The target is peptide deformylase from Bacillota.

Target sequence: MAVRMIRKDGDPILREKARDVKEVDDTITRLLDDMLETMEAARGVGLAAPQVGISKSIAVVKIDDEVYELINPVLLKAEGEEVDVEGCLSFPGLYGEVARATSIEVAFLNRKGEKVKIKASGFLARAMQHEMDHLNGVLFVDKVLKYVKE

Starting binder sequence: MEEDELTEEEREMLERAEKFYEYARKYRGKFSDTELYDYARKLYRVLRRKGGRNRRIFRIFLELLELFQI

Backbone model:
């Protein structure tokens, strides 16, 4: 496992649409391990592969000691709306209000290549929507309604 | 001059947030991520209403936010 460099605003990879993973192999599982270590070292709760320089449809989220490894995630359903503050590891020190669905249903592959479907709500739902946006070259600054200022 | 006042609920939340801040700095692994996020949301709502006038709340809010970057 290795900590990877987190790409920051201005890096063109953050604006690319990530490519789908065709097969979950050792390269993919090593990437997942590195992303989790990178995310934890940076004290984040979510990280997308483009943020570590890899244009693949992979994200990780860890909330309440539950780890979610999202390979080729697809948003199946989204309900509700809530505006709350978000930050991003690619935009250090920048925070803003973003509207997200309060409840979502997501399908993805796990590290074994198995299809998984879950329902997420609240903070977990927000984090997953934020990370899935990264996989489409969409950054939270595109959706900020109001920036946090003193 | 008109003065914004904290509601009873906001005052209680500030007191809890200060307690959590002191505890979180000392025992970082003791809070659930969801619980800390909920306190950050409540602090932000106070800040939004006050326009950032309470520097103590703003400082606590920023320190909490560094735990939840997504």
């Amino acid at each position: 496992m290795a900590v990877r460099m987190i790409r920051k605003d201005g890096d063109p990879i953050l604006r690319e649409k990530a490519r789908d993973v065709k097969e979950v192999d050792d390269t993919i599982t090593r990437l997942l391990d590195d992303m989790l270590e990178t995310m934890e070292a940076a004290r984040g709760v979510g990280l997308a592969a483009p943020q570590v320089g890899i244009s693949k449809s992979i994200a990780v989220v860890k909330i309440d000691d539950e780890v979610y490894e999202l390979i080729n995630p697809v948003l199946l359903k989204a309900e509700g709306e809530e505006v709350d503050v978000e930050g991003c590891l690619s935009f250090p020190g920048l925070y803003g209000e973003v509207a997200r669905a309060t409840s979502i249903e997501v399908a993805f592959l796990n590290r074994k290549g198995e299809k998984v479907k879950i329902k997420a709500s609240g903070f977990l739902a927000r984090a997953m929507q934020h990370e899935m946006d990264h996989l489409n070259g969409v950054l939270f600054v595109d959706k900020v309604l109001k920036y946090v200022k003193e | 001059m008109e003065e914004d006042e904290l509601t009873e609920e906001e005052r209680e939340m500030l007191e809890r947030a200060e307690k959590f801040y002191e505890y979180a700095r000392k025992y970082r692994g003791k809070f659930s991520d969801t619980e800390l996020y909920d306190y950050a949301r409540k602090l932000y709502r106070v800040l939004r209403r006050k326009g950032g006038r309470n520097r103590r709340i703003f400082r606590i809010f920023l320190e909490l936010l560094e735990l939840f970057q997504i």

All structures and binding effects described here are computed estimates, which only experiments could confirm.

## Mutant 1

What does R45E/I70N do to the starting binder?

The score is essentially unchanged, so the start remains the reference, the design to beat. The replacements reverse a charge in helix 2 and make the terminal residue polar. Neither design can be placed reliably on the target, leaving no contacts to compare.

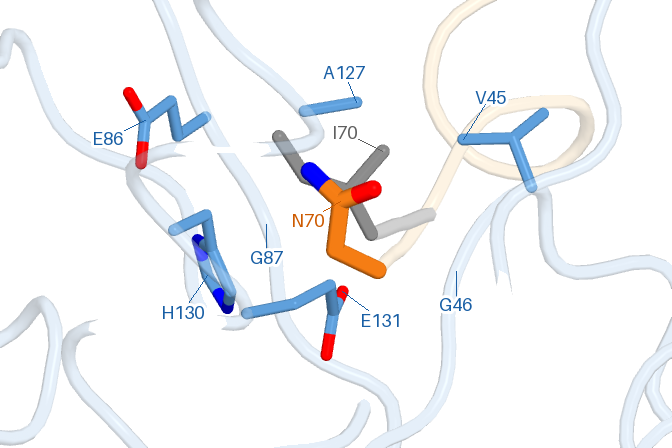
I70N, with the old side chain gray, the new one orange, and target residues including V45, G87 and H130 blue. Only one of the repeated predictions is pictured each time, with dashes for its possible hydrogen bonds; only those that persist from model to model count as bonds in the text.

## Mutant 2

How does R41K/L47W, with both replacements in helix 2, compare?

It is superior by the score and becomes the reference. The binder now adopts a well-defined position: K41 forms salt bridges with target E82 and D84, and W47 rests against target E150. The larger ring may help seat the helix, but neither replacement can be credited alone.

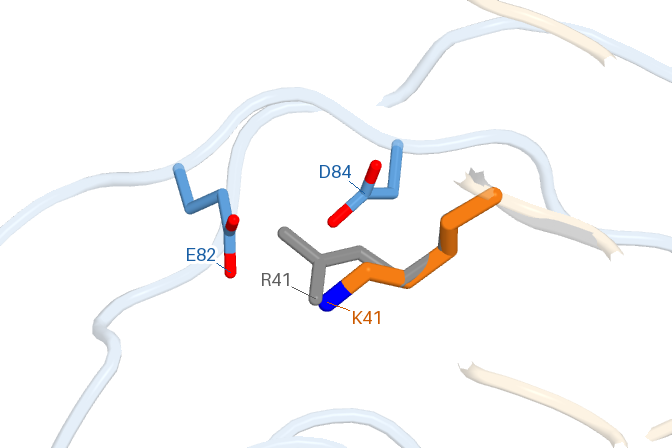
R41K beside target E82 and D84.

## Mutant 3

What follows when T34V/Y44F removes two hydroxyl groups from helix 2?

The pair is predicted to be tolerated, without gain, and is not kept. V34 loses a side-chain hydrogen bond to target D64 but retains the backbone one. F44 gives up the hydrogen bond to target E97 while still lying against V85, E97 and V148. Both hydroxyls appear dispensable.

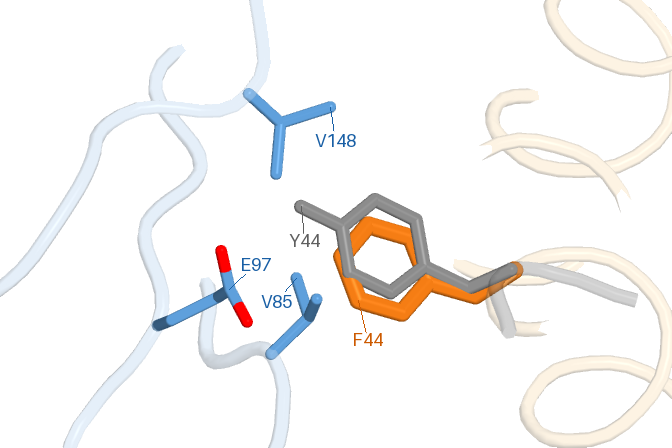
Y44F among target V85, E97 and V148.

## Mutant 4

Does Y37L/L67V, which shrinks a side chain in each of helices 2 and 3, change the prediction?

It scores about level, and the reference stays. L37 cannot make tyrosine's hydrogen bond to the backbone of target V85, but still meets target F123, which may be enough. Binder position 67 only grazes target R43 and V45 with either side chain.

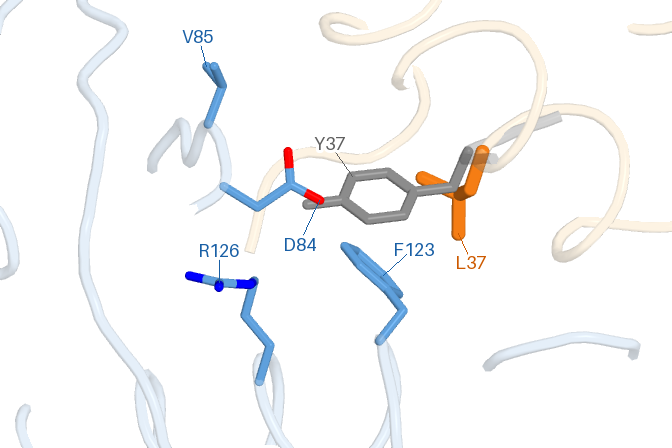
Y37L near target D84, V85, F123 and R126.

## Mutant 5

What is the effect of R45N in helix 2 with F58D in helix 3?

R45N/F58D is computed to be unfavorable and is dropped. In the reference, R45 pairs with target E82 and D84, while F58 covers target V148, K149 and E150. The mutant has no dependable placement. Lost salt bridges, lost ring packing and a new negative charge near E150 could all contribute.

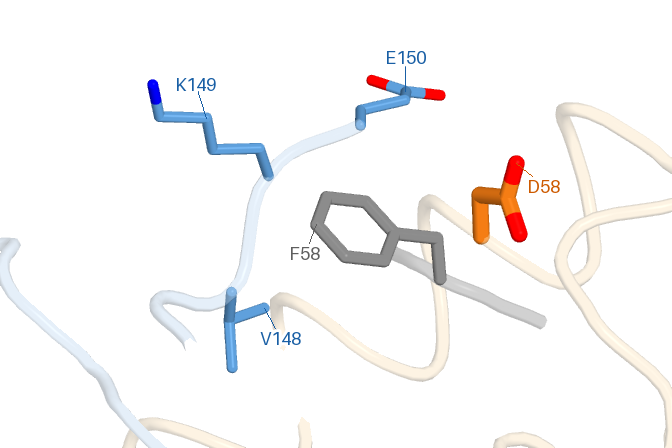
F58D laid onto the reference's pose, beside target V148, K149 and E150.

## Mutant 6

How does helix 3 respond to L65M/E66I?

The change is computed to be neutral and is not adopted. Methionine, flexible and nonpolar, preserves leucine's contacts with target V85 and Y95. Binder position 66 hardly reaches target R43 and Y95 before or after, so its charge seems to contribute little.

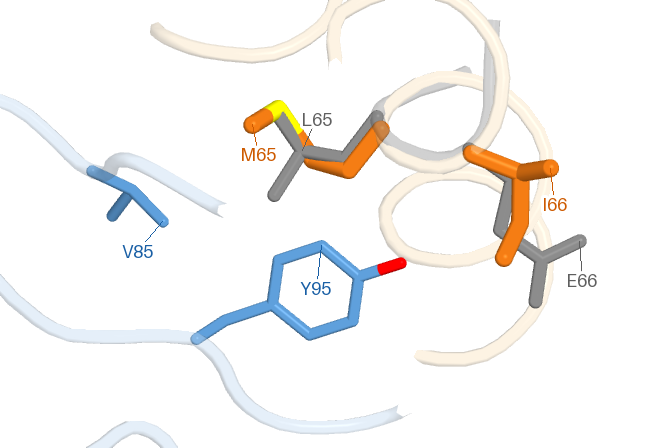
L65M/E66I with target V85 and Y95.

## Mutant 7

What happens with L65P/L67F in the same helix?

This mutant is less likely to bind, by the model, and is discarded. P65 loses leucine's packing against target V85 and only brushes Y95, while F67 scarcely reaches target F123. Binder I70 also loses its backbone hydrogen bond to target H130. Proline lacks the amide hydrogen a helix uses and may distort this segment, though its effect is not isolated.

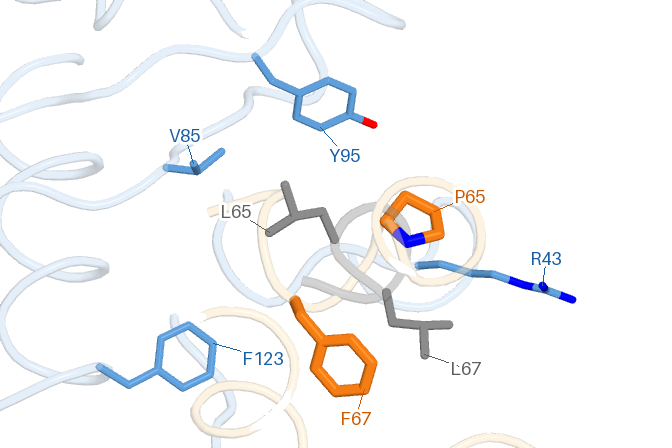
L65P/L67F with target R43, V85, Y95 and F123.

## Mutant 8

Where does K41R/R48N, altering two basic residues of helix 2, stand?

It roughly ties with the reference, which is retained. R41 makes the same salt bridges as lysine, to target E82 and D84. N48 gives up a salt bridge with target E97 but also removes a positive charge from beside target K146, so the lost attraction and relieved repulsion may cancel.

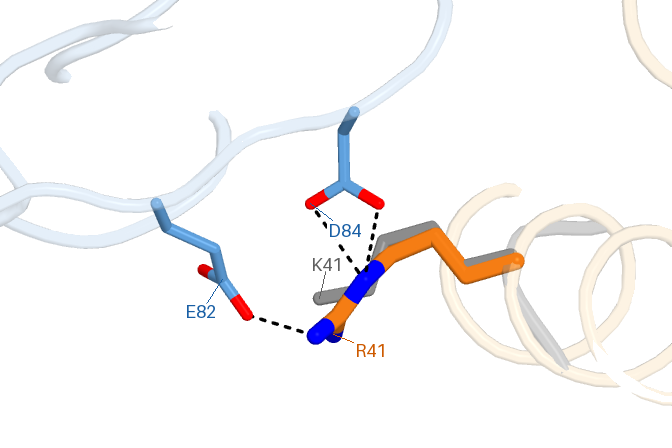
K41R facing target E82 and D84.

## Mutant 9

What does the model make of Y44H/W47Q in helix 2?

The pair is predicted to be damaging and is rejected. Y44 in the reference lies against target V85, E97 and V148, and W47 against E150. With smaller, more polar side chains, the binder's placement becomes uncertain. Broad aromatic surfaces probably help here, although the two losses cannot be separated.

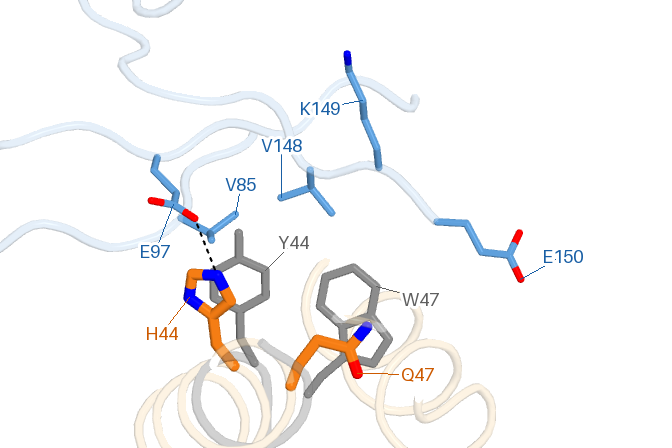
Y44H/W47Q near target V85, E97, V148 and E150.

## Mutant 10

How does F68N/Q69R, in the binder's tail, fare?

It is about as likely to bind as the reference, by the model, and is not kept. N68 still contacts target F123. R69 retains the backbone pairing with target V45 and adds hydrogen bonds to the backbones of A42 and R43. However, binder I70 loses its backbone bond to target G87, perhaps offsetting those additions.

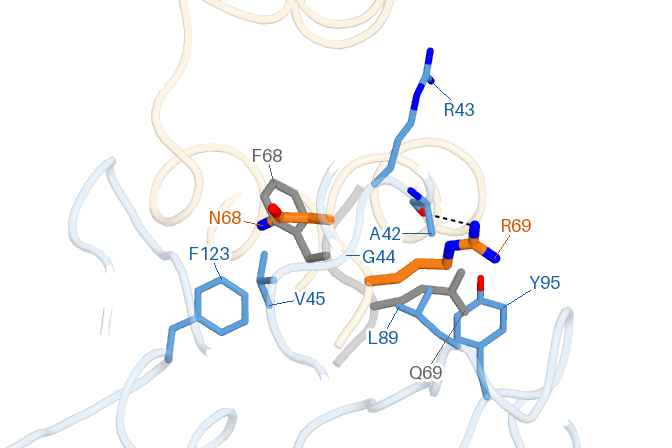
F68N/Q69R with target A42, R43, V45, L89 and F123.

## Mutant 11

What comes of Y37F/L65T, spanning helices 2 and 3?

The score hardly moves, and the reference stands. F37 loses the hydrogen bond to target V85 but lies against D84, F123 and R126. The smaller T65 keeps target Y95 and lets go of V85. Neither lost interaction seems essential in this combination.

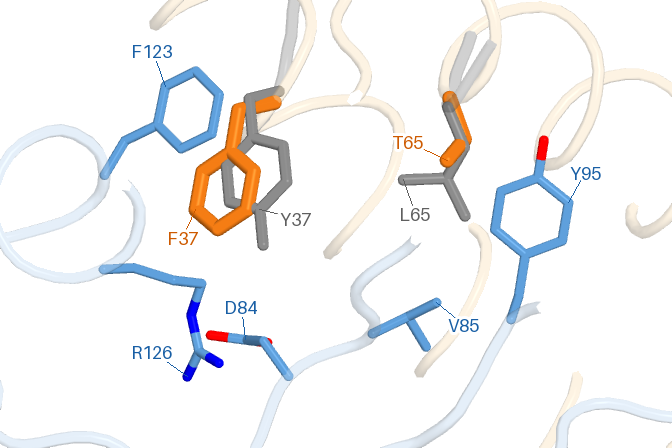
Y37F/L65T with target D84, V85, Y95, F123 and R126.

## Mutant 12

How does S32A/F58S measure up?

It is inferior by the score and is set aside. A32, in the loop before helix 2, lacks the hydroxyl that bonds to target D64. S58 reduces a ring spanning target V148, K149 and E150 to a glancing contact with E150. Together with mutant 5, this suggests that F58 matters, though both mutants carry a second replacement.

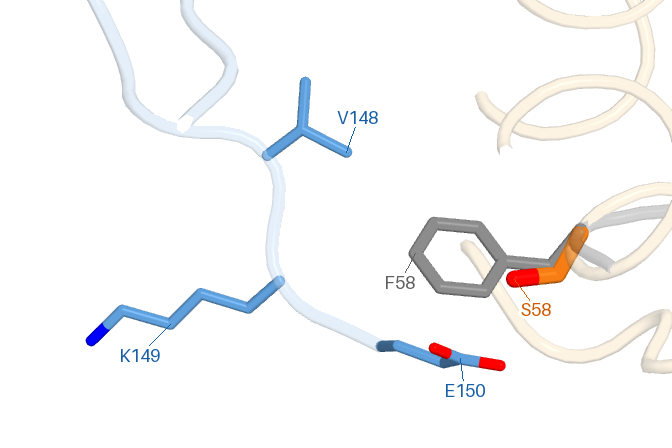
F58S opposite target V148, K149 and E150.

## Mutant 13

What does Y37T/R45L do in helix 2?

It is predicted to be tolerated, leaving the reference in place. T37 still reaches target F123. L45 makes no lasting target contact, so arginine's salt bridges to E82 and D84 disappear at little apparent cost, possibly because binder K41 still pairs with E82.

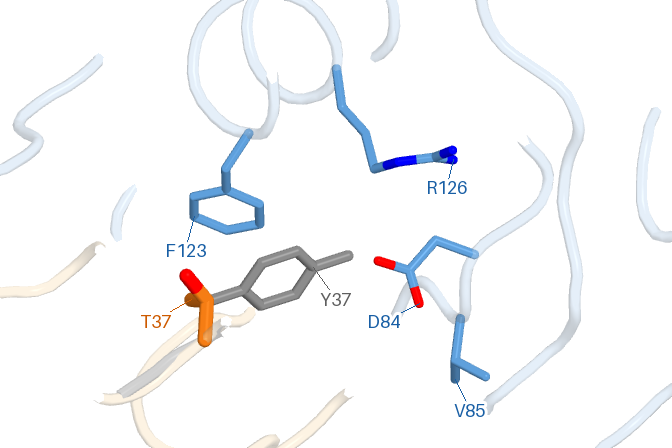
Y37T near target D84, V85, F123 and R126.

## Mutant 14

And what if the pairing is R45L/F61Y?

This combination is computed to be unfavorable and is not retained. L45 again forfeits its salt bridges, while Y61 in helix 3 only skims target V85, where phenylalanine sits snugly. Since R45L is tolerated in mutant 13, suspicion falls on F61Y, whose hydroxyl may fit poorly beside nonpolar target V85 and V148.

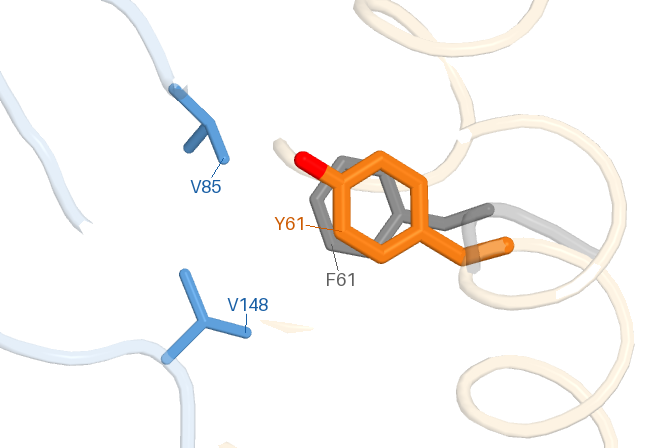
F61Y beside target V85 and V148.

## Mutant 15

What is predicted for Y37M/E66L?

It is less likely to bind, by the model, so the reference holds. M37 keeps target F123 but loses the hydrogen bond to V85, and L66 remains peripheral. Elsewhere, binder R45, F58 and L65 lose contact with target D84, K149 and V85, respectively. Similar replacements are tolerated in earlier mutants, and the contacts do not clearly explain the difference.

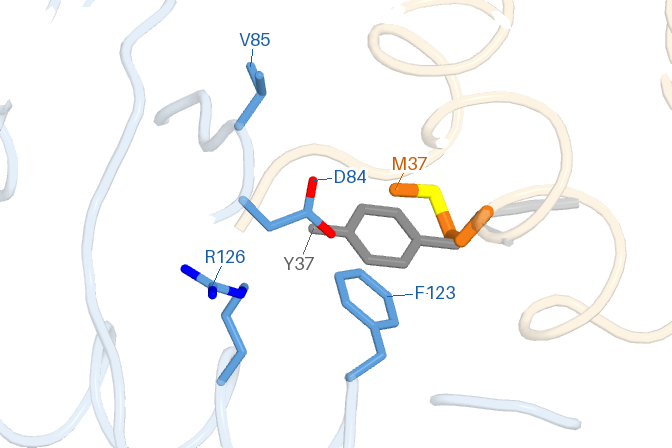
Y37M with target D84, V85, F123 and R126.

## Mutant 16

How does R28P/D33I, around the start of helix 2, compare?

It is far superior by the score and becomes the reference. D33 holds a negative charge close to target D64. Isoleucine removes that charge while keeping the backbone hydrogen bond to D64 and offering a nonpolar surface to target I63, a plausible source of the gain. Binder position 28 has no persistent target contact either way, but proline could help by stiffening its loop.

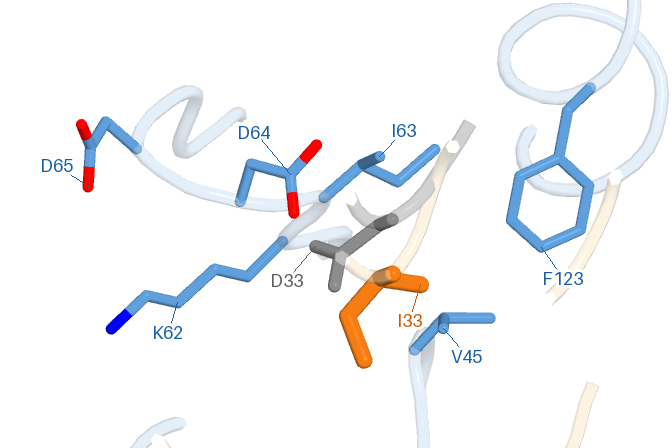
D33I among target V45, I63, D64 and F123.

## Mutant 17

What does K41L/F58A do to this new reference?

It is predicted to be severely damaging and is discarded. L41 still touches target D84 but cannot form salt bridges with it or E82. A58 is too short to cover target V148 and E150 as phenylalanine does. Weakening two separate patches at once may account for the size of the drop.

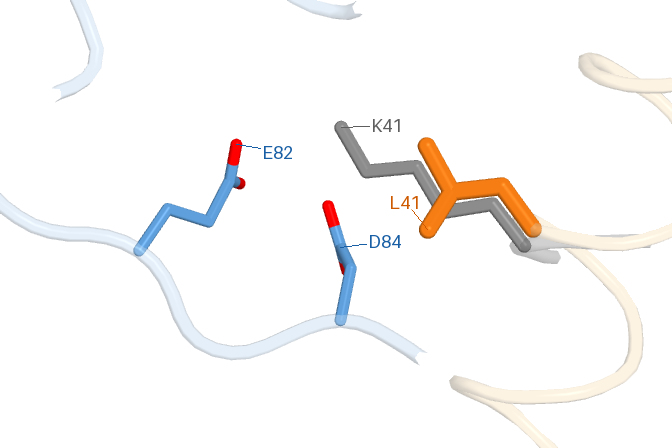
K41L beside target E82 and D84.

## Mutant 18

What results from exchanging two helix 3 phenylalanines in F58H/F61L?

The mutant is inferior by the score and is not carried forward. H58 keeps target E150 but loses V148, while L61 leaves target V85 and only brushes V148. These valines appear to favor large nonpolar rings, though either replacement could be responsible.

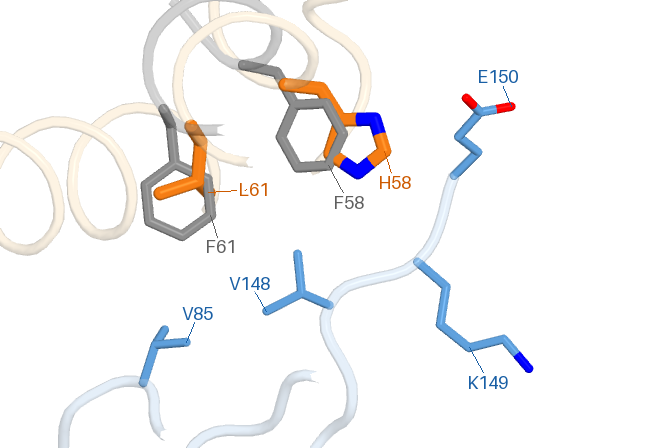
F58H/F61L with target V85, V148, K149 and E150.

## Mutant 19

How does K41R/F68L, in helix 2 and the tail, fare?

It is predicted to be advantageous and becomes the reference. R41 preserves the salt bridges to target E82 and D84. L68 settles against target F123, whereas F68 lies along R43, G44 and V45, and binder I33 gains contacts with V45 and F123. Since K41R brings no evident gain in mutant 8, closer nonpolar packing around L68 is the likelier explanation, although the backgrounds differ.

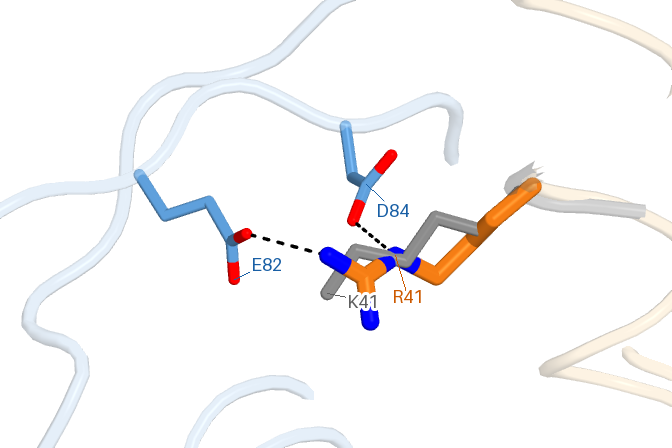
K41R next to target E82 and D84.

## What the predictions favor

Mutant 19 is the best design overall, far superior to the start by the score and with a confidently modelled interface. It carries R28P/D33I/L47W/F68L, position 41 having returned to arginine.

Its sequence: MEEDELTEEEREMLERAEKFYEYARKYPGKFSITELYDYARKLYRVWRRKGGRNRRIFRIFLELLELLQI

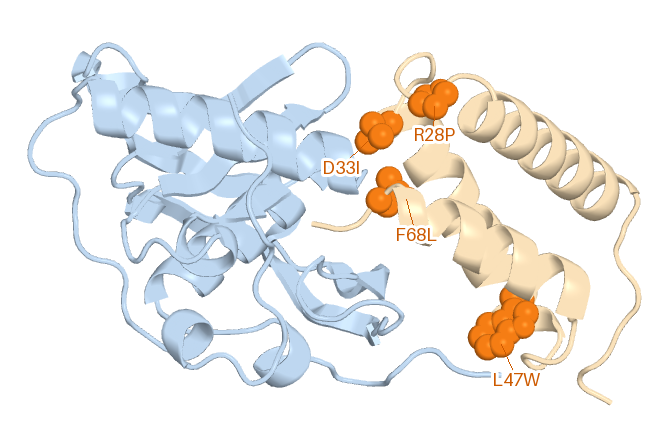
The whole final complex, with the target pale blue, the binder pale orange, and side chains that differ from the start as orange spheres.

Along binder helix 2, the predictions favor a nonpolar residue at 33 against target V45, I63 and F123, and lysine or arginine at 41 facing target E82 and D84. They also favor aromatic bulk: tyrosine or phenylalanine at 44 over target V85, E97 and V148, and tryptophan at 47 near target K149 and E150. In helix 3, phenylalanine is preferred at both 58 and 61, covering target V148 to E150 and V85, respectively.

In the best design's tail, L68 meets target F123, Q69 and I70 pair through their backbones with target V45 and G87, and the I70 side chain nestles among target V45, F123, A127 and H130. Binder positions 34, 37, 45 and 48 are more permissive, each giving up a polar contact in at least one tolerated mutant.

The predictions argue against an acidic side chain beside target D64, an uncharged residue at binder position 41, small or polar residues in place of the aromatic group at 44, 47, 58 and 61, and proline within helix 3. Because every mutant carries two replacements, these preferences for individual positions remain inferences.